Target, a phosphotyrosine protein phosphatase I domain-containing protein from the Parcubacteria group: MKILFVCEGNINRSQMASTLFKALVPEAEVLSAGVYADHPGEFLSAVSEGSIAAMKELGFDMSSNIITQLTREMVEAADKVILVGSVPGGSIPEYLKNSVKLETWDVPDPGYGQISIEAARDMILKDVKQLAEKLK

Starting binder, a 79-residue minibinder: QSAFDLELFRLMLRKLREVTRNPERLAQLLRLIERFVRAGSAEERAEARRLFRRFYRELSPEEQEAFNEAYEEYEERRQ

The predicted pose of the binder on its target:
């Protein structure tokens, strides 16, 4: 099964969600991307220390994760797509918005200061656990 | 998006003023607020939000926490 986690920037929410889901469902192929990725193609450590530190508290090392721009091809290739929460920086592309594979969560974007990164992590862990249980 | 309400911006300015050691931070935030207020289209508003995101990412941890507190206070007032 191929699952794709999406947020706006791909530096916090979708990175944490994909990492946590992969830990719970190691047999899954897990990807993440941003609708408006922050510095696509770069290592996460070059852009974000907050989500890396928050996940290190749980024993995960995200420093070498790659920041990825969402594409139509990624949505088409996935079996399931999760939009982790709001995208204040712009419109959701039609190929994502109209996808029958799409499930939307309600995690605020910590990149705008709406919640702390740690609070977003904890919300995502709860949602990821529920998703992993549902997909068994 | 409630994240760009004028009341929230006022709280952000106050909280940032209390903690920032960078004299440019208040001016930067005021310019971002002006950009949001003057935005006449959905695309201009989205661009203003993306610029805010970049600004926020460059804040110190203490300055970022002040913004989290501003959001919490804003949401409490709407309750």
């Amino acid at each position: 099964m191929k699952i794709l986690f999406v947020c706006e920037g791909n530096i916090n929410r979708s990175q944490m969600a994909s990492t946590l889901f992969k830990a719970l469902v190691p047999e899954a192929e897990v990807l993440s991307a941003g609708v408006y990725a922050d510095h696509p193609g770069e290592f996460l450590s070059a852009v974000s220390e907050g989500s890396i530190a928050a996940m290190k508290e749980l024993g995960f090392d995200m420093s070498s994760n790659i920041i990825t721009q969402l594409t139509r091809e990624m949505v088409e290739a996935a079996d399931k797509v999760i939009l982790v929460g709001s995208v204040p920086g712009g419109s959701i592309p039609e190929y994502l918005k109209n996808s029958v594979k799409l499930e939307t969560w309600d995690v605020p974007d910590p990149g705008y200061g709406q919640i702390s990164i740690e609070a977003a992590r904890d919300m995502i862990l709860k949602d990821v656990k529920q998703l992993a249980e549902k997909l068994k | 998006q409630s994240a760009f309400d004028l009341e929230l911006f006022r709280l952000m300015l106050r909280k940032l003023r209390e903690v920032t050691r960078n004299p440019e931070r208040l001016a930067q935030l005021l310019r971002l607020i002006e950009r949001f207020v003057r935005a006449g289209s959905a695309e201009e508003r989205a661009e203003a939000r993306r610029l805010f995101r970049r600004f926020y990412r460059e804040l110190s941890p203490e300055e970022q926490e002040a913004f989290n507190e501003a959001y919490e206070e804003y949401e409490e007032r709407r309750q």

The site on the target is mostly loops, including the acidic E8, D38 and D109, the P88–G90 turn and the G111–I115 stretch around Y112. The binder meets it with helices 3 and 4 and its N-terminal loop. Every change is made to the binder, in the best design so far, called the parent. Nothing here is measured: structures and effects on binding alike are computed predictions.

Where does the design with R50P and R53K land relative to the parent?

Prediction: Below it. The model finds no reliable binding mode. In the parent's helix 3, R50 hydrogen-bonds to the backbone of target G89, while R53 forms salt bridges with target D38 and D109. Lysine keeps the charge, but proline cannot donate that hydrogen bond and tends to disrupt helices. Proline is the likelier culprit, though the changes are not separated.

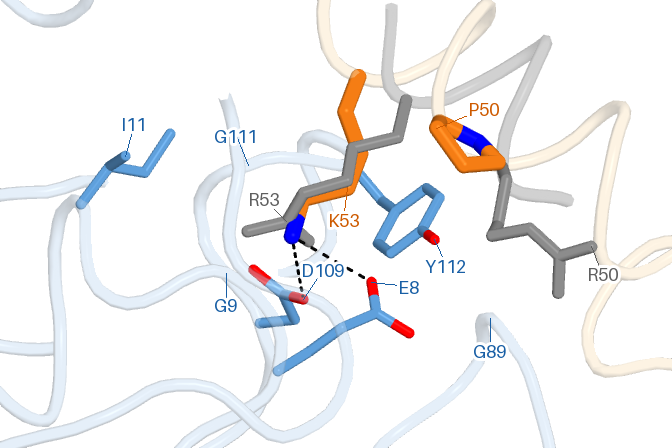
R50P and R53K near target E8, G89, D109 and Y112, with old side chains gray, new ones orange and target residues blue. These views use one predicted model apiece and draw its polar contacts as dashes; the text counts only contacts that most of the models share.

Would you keep or drop the design with R53Q and R57S?

Prediction: Drop it; modelled binding suffers badly. Both helix 3 arginines pair with target D38 in the parent, and R57 also touches target V47. With neutral replacements, the complex becomes uncertain, probably because the target's acidic patch loses its positive partners.

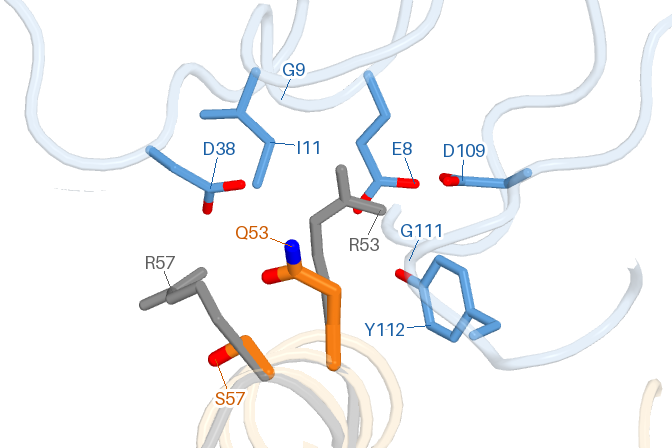
R53Q and R57S, laid onto the parent's pose, near target E8, D38, D109 and Y112.

Does A46R render the binder less effective at binding the target?

Prediction: Yes, it is expected to be less effective. A46, in helix 3, only grazes target P88, G89 and G90. A long, charged side chain may be hard to accommodate beside this turn, although the variant gives no trustworthy structure in which to check.

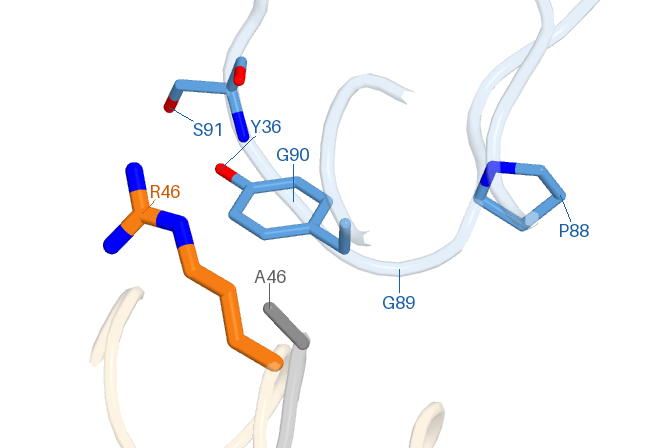
A46R, laid onto the parent's pose, near target Y36, P88, G89 and G90.

What effect would you expect Y56V to have on complex formation?

Prediction: Complex formation is disfavoured. The ring of Y56, in helix 3, lies against target G111, Y112 and G113, and with valine the binder's placement becomes doubtful. Glycines leave the backbone exposed, a surface that a broad ring probably covers better than a short, branched side chain.

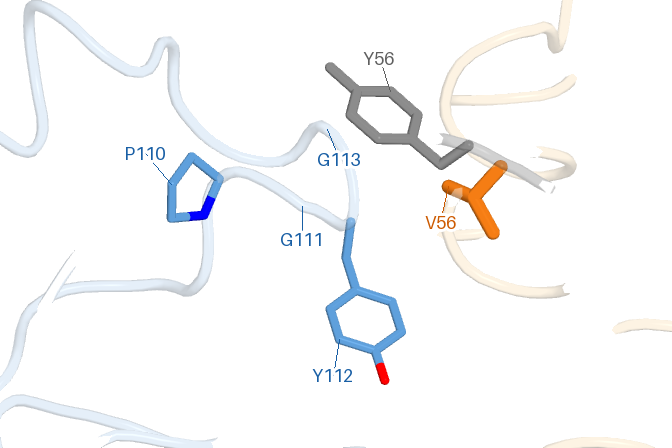
Y56V beside target P110, G111, Y112 and G113.

How does the design with R53M and Y71F compare with the parent?

Prediction: It falls far below, with no dependable docking. Methionine is long and flexible but cannot make R53's salt bridges. Y71, in helix 4, rests on target G113 and Q114, and phenylalanine retains its ring while losing the hydroxyl. The missing charge seems the greater loss, but either change could contribute.

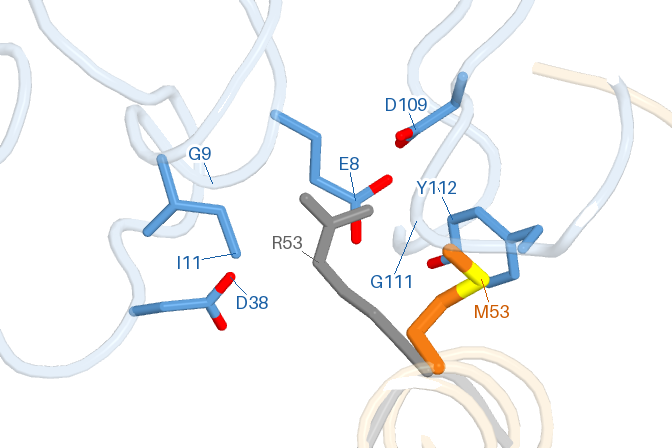
R53M, laid onto the parent's pose, near target E8, D38, D109 and Y112.

Is the design with F4I and R50I one to keep or to drop?

Prediction: Drop it; computed binding suffers greatly. F4, in the N-terminal loop, contacts target Y112, and R50 bonds to the backbone of target G89. Isoleucine offers neither an aromatic face nor a side-chain hydrogen-bond donor. Either loss might explain why no clear complex emerges.

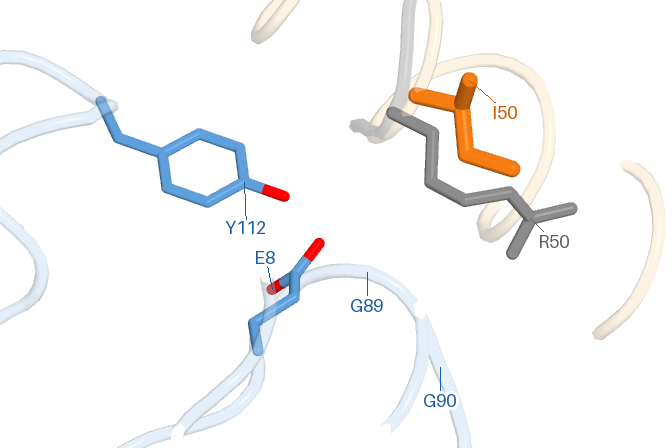
R50I, laid onto the parent's pose, near target E8, G89, G90 and Y112.

Do F4L and Y56H make the binder less effective?

Prediction: Yes, modelled binding is much weaker, and the binder's position is unresolved. Both original rings touch target Y112. Leucine is hydrophobic but not flat, and histidine is flat but smaller and more polar than tyrosine, so together they may cover this loop poorly.

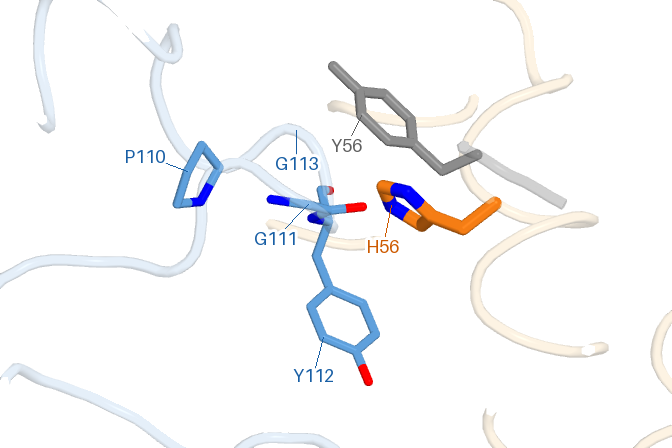
Y56H beside target P110, G111, Y112 and G113.

What do you expect F4M and R53Q to do to complex formation?

Prediction: It is strongly disfavoured, with no convincing arrangement of the chains. Methionine removes the ring that meets target Y112, and glutamine removes the charge that pairs with target D38 and D109. Every design with a neutral residue 53 has fared badly, though always alongside another change.

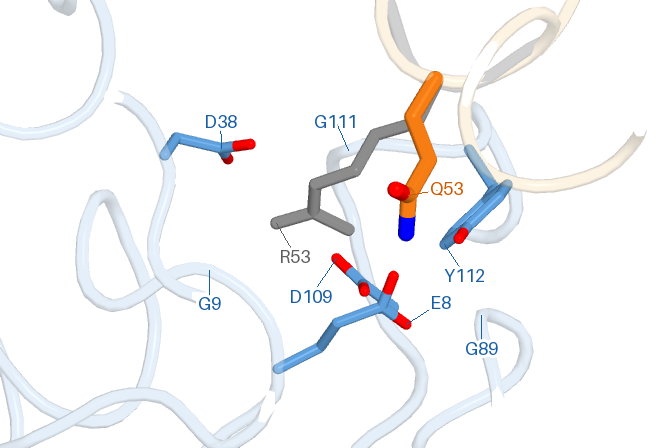
R53Q, laid onto the parent's pose, near target E8, D38, D109 and Y112.

Where does the design with A3M and R53K land relative to the parent?

Prediction: Far above it, becoming the new parent. In the N-terminal loop, A3 only brushes target Q114, whereas M3 reaches target P88 and Y112. K53 stays against Y112 and forms salt bridges with target E8 and D38, where arginine pairs with D38 and D109. The gain comes despite R49 leaving target P88 and R50 losing its bond to target G89. Added hydrophobic contact with the charge preserved is a plausible reason, but neither change can be credited alone.

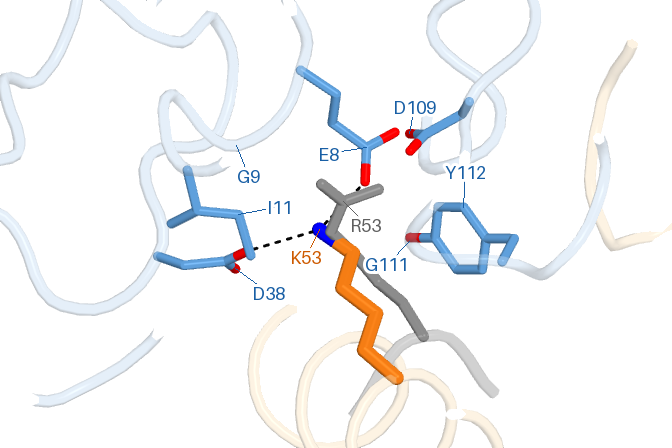
R53K near target E8, D38, D109 and Y112.

Would you keep or drop the design with R45F and N68V?

Prediction: Keep it; modelled binding improves, and both changes carry forward. In helix 4, N68 hydrogen-bonds to the backbone of target G113 and touches target I115. V68 gives up the hydrogen bonding but rests against both residues, and I115 may suit a nonpolar neighbour. R49 and R50 also recover their contacts with target P88 and G89. Residue 45, in helix 3, makes no lasting target contact before or after, so its share is unknown.

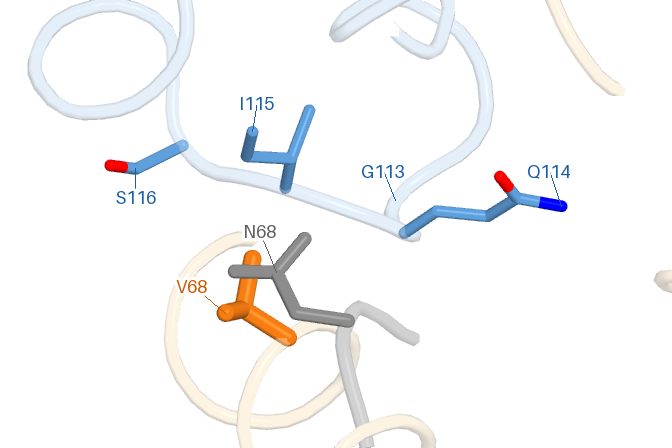
N68V beside target G113, Q114, I115 and S116.

Does F52W render the binder less effective?

Prediction: Yes, binding is expected to weaken. Either ring at this helix 3 position contacts target Y112, but with tryptophan the surroundings rearrange. R49 moves from target P88 to Y36 and G89, R50 loses its bond to G89, and M3 leaves target Q114. The larger ring may be displacing its neighbours.

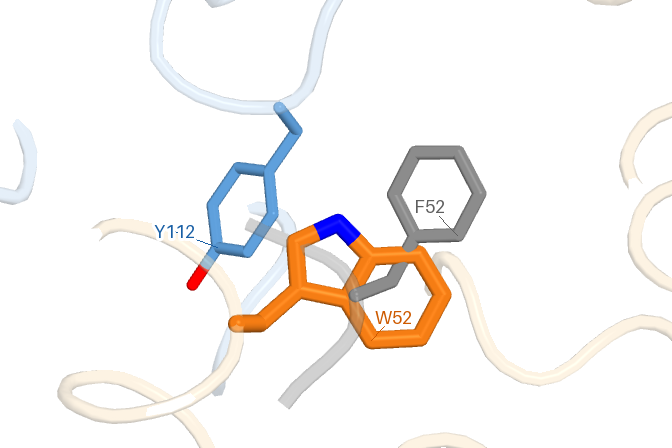
F52W beside target Y112.

How would you expect R49L to affect complex formation?

Prediction: It is strongly disfavoured. In the parent's helix 3, R49 lies against target P88 and hydrogen-bonds to its backbone. Leucine keeps the contact and adds one with target Y112, while R57 gains target V47, but the hydrogen bond is gone. Extra packing apparently cannot replace arginine's polar tip here.

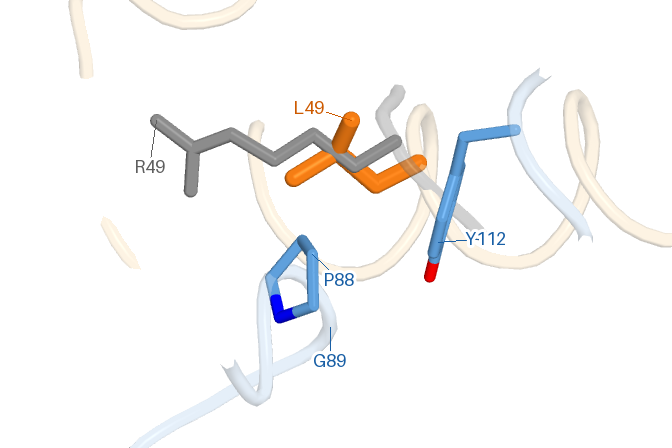
R49L near target P88, G89 and Y112.

Where do Y56G and Y71S place the design relative to the parent?

Prediction: Far below it, and the model cannot place the binder with any certainty. Y56 covers target G111 and G113, and Y71 leans on target Q114. Removing both rings probably strips support from this loop, and glycine may also loosen helix 3.

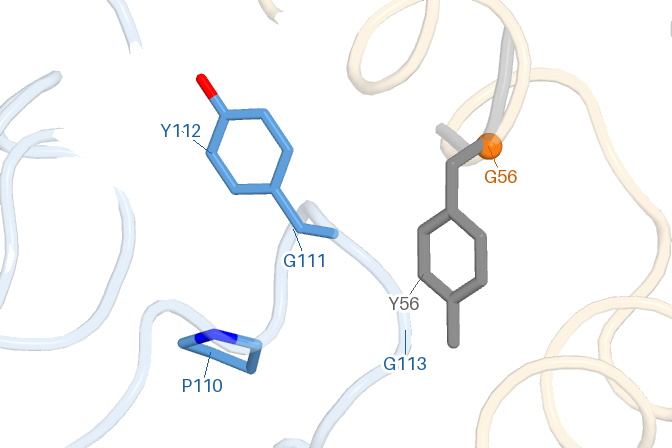
Y56G, laid onto the parent's pose, near target P110, G111, Y112 and G113.

Should the design with S2I be kept or dropped?

Prediction: Keep it as the new parent; computed binding improves. S2, in the N-terminal loop, has no stable target contact, while I2 settles against target P88, Y112 and Q114. M3 gives up its packing on those residues and bonds to Q114 through its own backbone, and R57 touches target V47. Isoleucine seems to take over the hydrophobic spot, leaving its neighbour to hydrogen-bond.

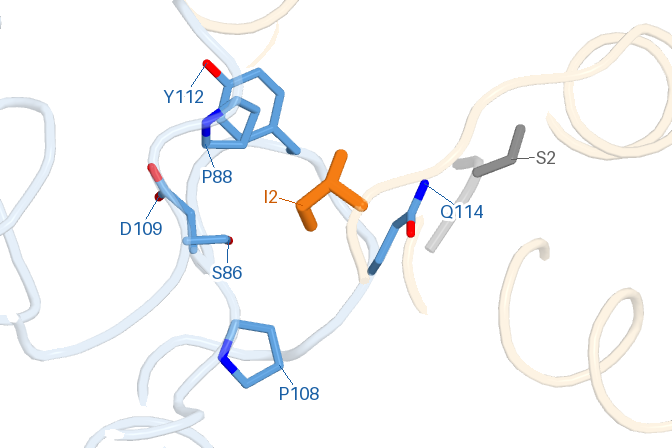
S2I, with the old binder laid onto the new pose, near target P88, Y112 and Q114.

Is the binder less effective with R49E and R57K?

Prediction: Yes, it is expected to bind less well. E49 still touches target P88 but cannot donate a hydrogen bond to its backbone, and it brings negative charge toward an acidic site. K57 keeps the salt bridge with target D38 but loses arginine's packing against D38 and V47. Either change could be responsible.

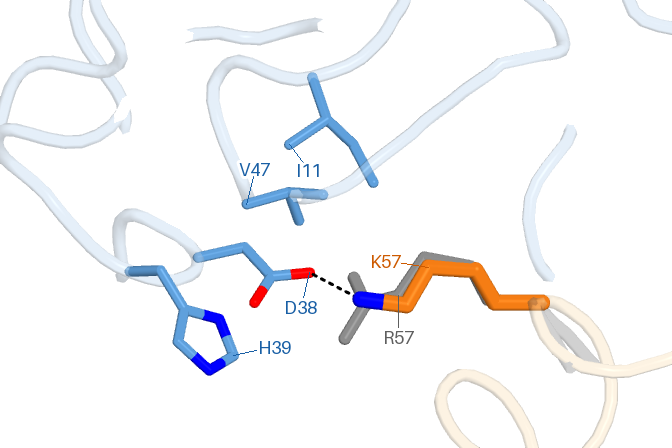
R57K near target I11, D38, H39 and V47.

What outcome would you expect for complex formation with A46R and Y56V?

Prediction: It is strongly disfavoured. R46 reaches target Y36, and V56 touches target G111 and Y112 but misses G113, which tyrosine covers. R50 loses target G89 and M3 its bond to target Q114, evidently uncompensated by new contacts from R49 and V68. Each change is also unfavourable alone in the starting binder, so both probably contribute.

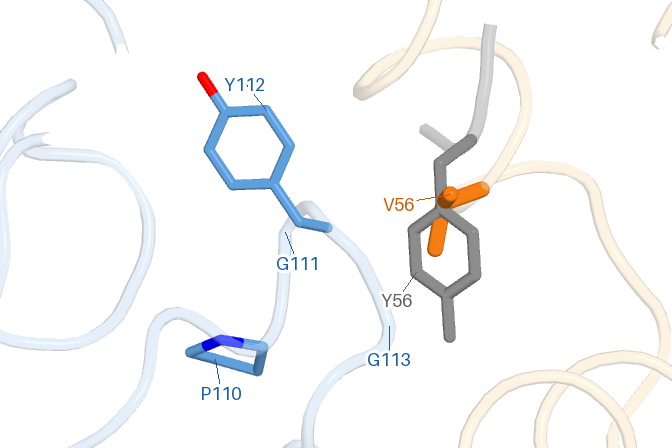
Y56V beside target P110, G111, Y112 and G113.

How does the design with F36I and Y56V stand against the parent?

Prediction: Below it. Residue 36, in helix 2, has no persistent target contact in either form. V56 trades target G111 and G113 for Y112, and the binder shifts. I2 loses target Y112 and Q114, while M3 exchanges its bond to Q114 for packing against P88 and Y112. Valine is the likelier cause, given its effect alone, though F36I could alter the binder's own packing.

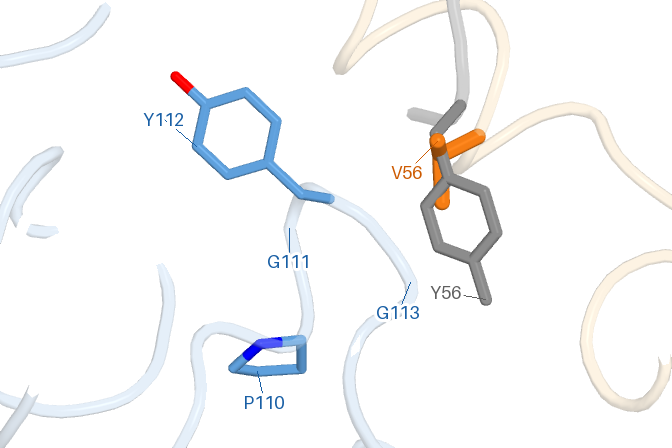
Y56V next to target P110, G111, Y112 and G113.

The best design overall carries S2I, A3M, R45F, R53K and N68V. It is predicted to bind far better than the start, with a confidently modelled interface.

Final binder: QIMFDLELFRLMLRKLREVTRNPERLAQLLRLIERFVRAGSAEEFAEARRLFKRFYRELSPEEQEAFVEAYEEYEERRQ

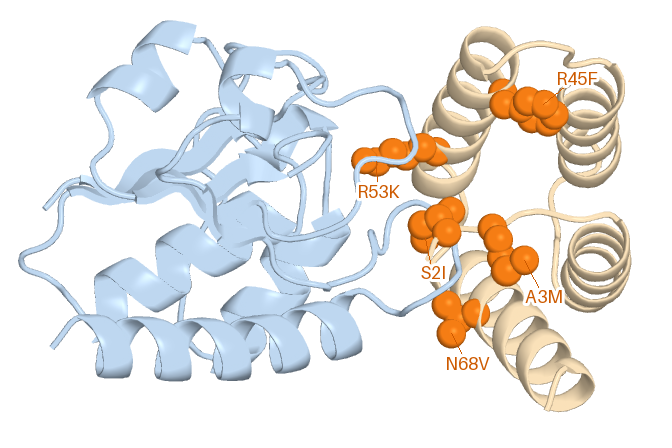
The whole final complex, with the target pale blue, the binder pale orange and side chains that differ from the start as orange spheres.

The predictions favour positive charge facing the target's acidic patch: binder K53 pairs with E8 and D109 in the final model, and R57 with D38. At the target's P88–G89 turn they favour arginines at 49 and 50, which donate hydrogen bonds to the backbone, and the small alanine at 46.

Around target Y112 they favour hydrophobic cover from binder I2, F4 and F52, with the backbone of M3 bonding to target Q114. Along target G111–Q114, the preferred side chains are tyrosine at 56 and 71 and valine at 68. Support is most direct at positions 2, 46, 49, 52 and 56, where changes are tested alone; elsewhere it rests on paired changes.

The predictions argue against neutralising 53 or 57, replacing the arginines at 49 or 50, putting arginine at 46, enlarging 52 to tryptophan, or shrinking the tyrosine at 56.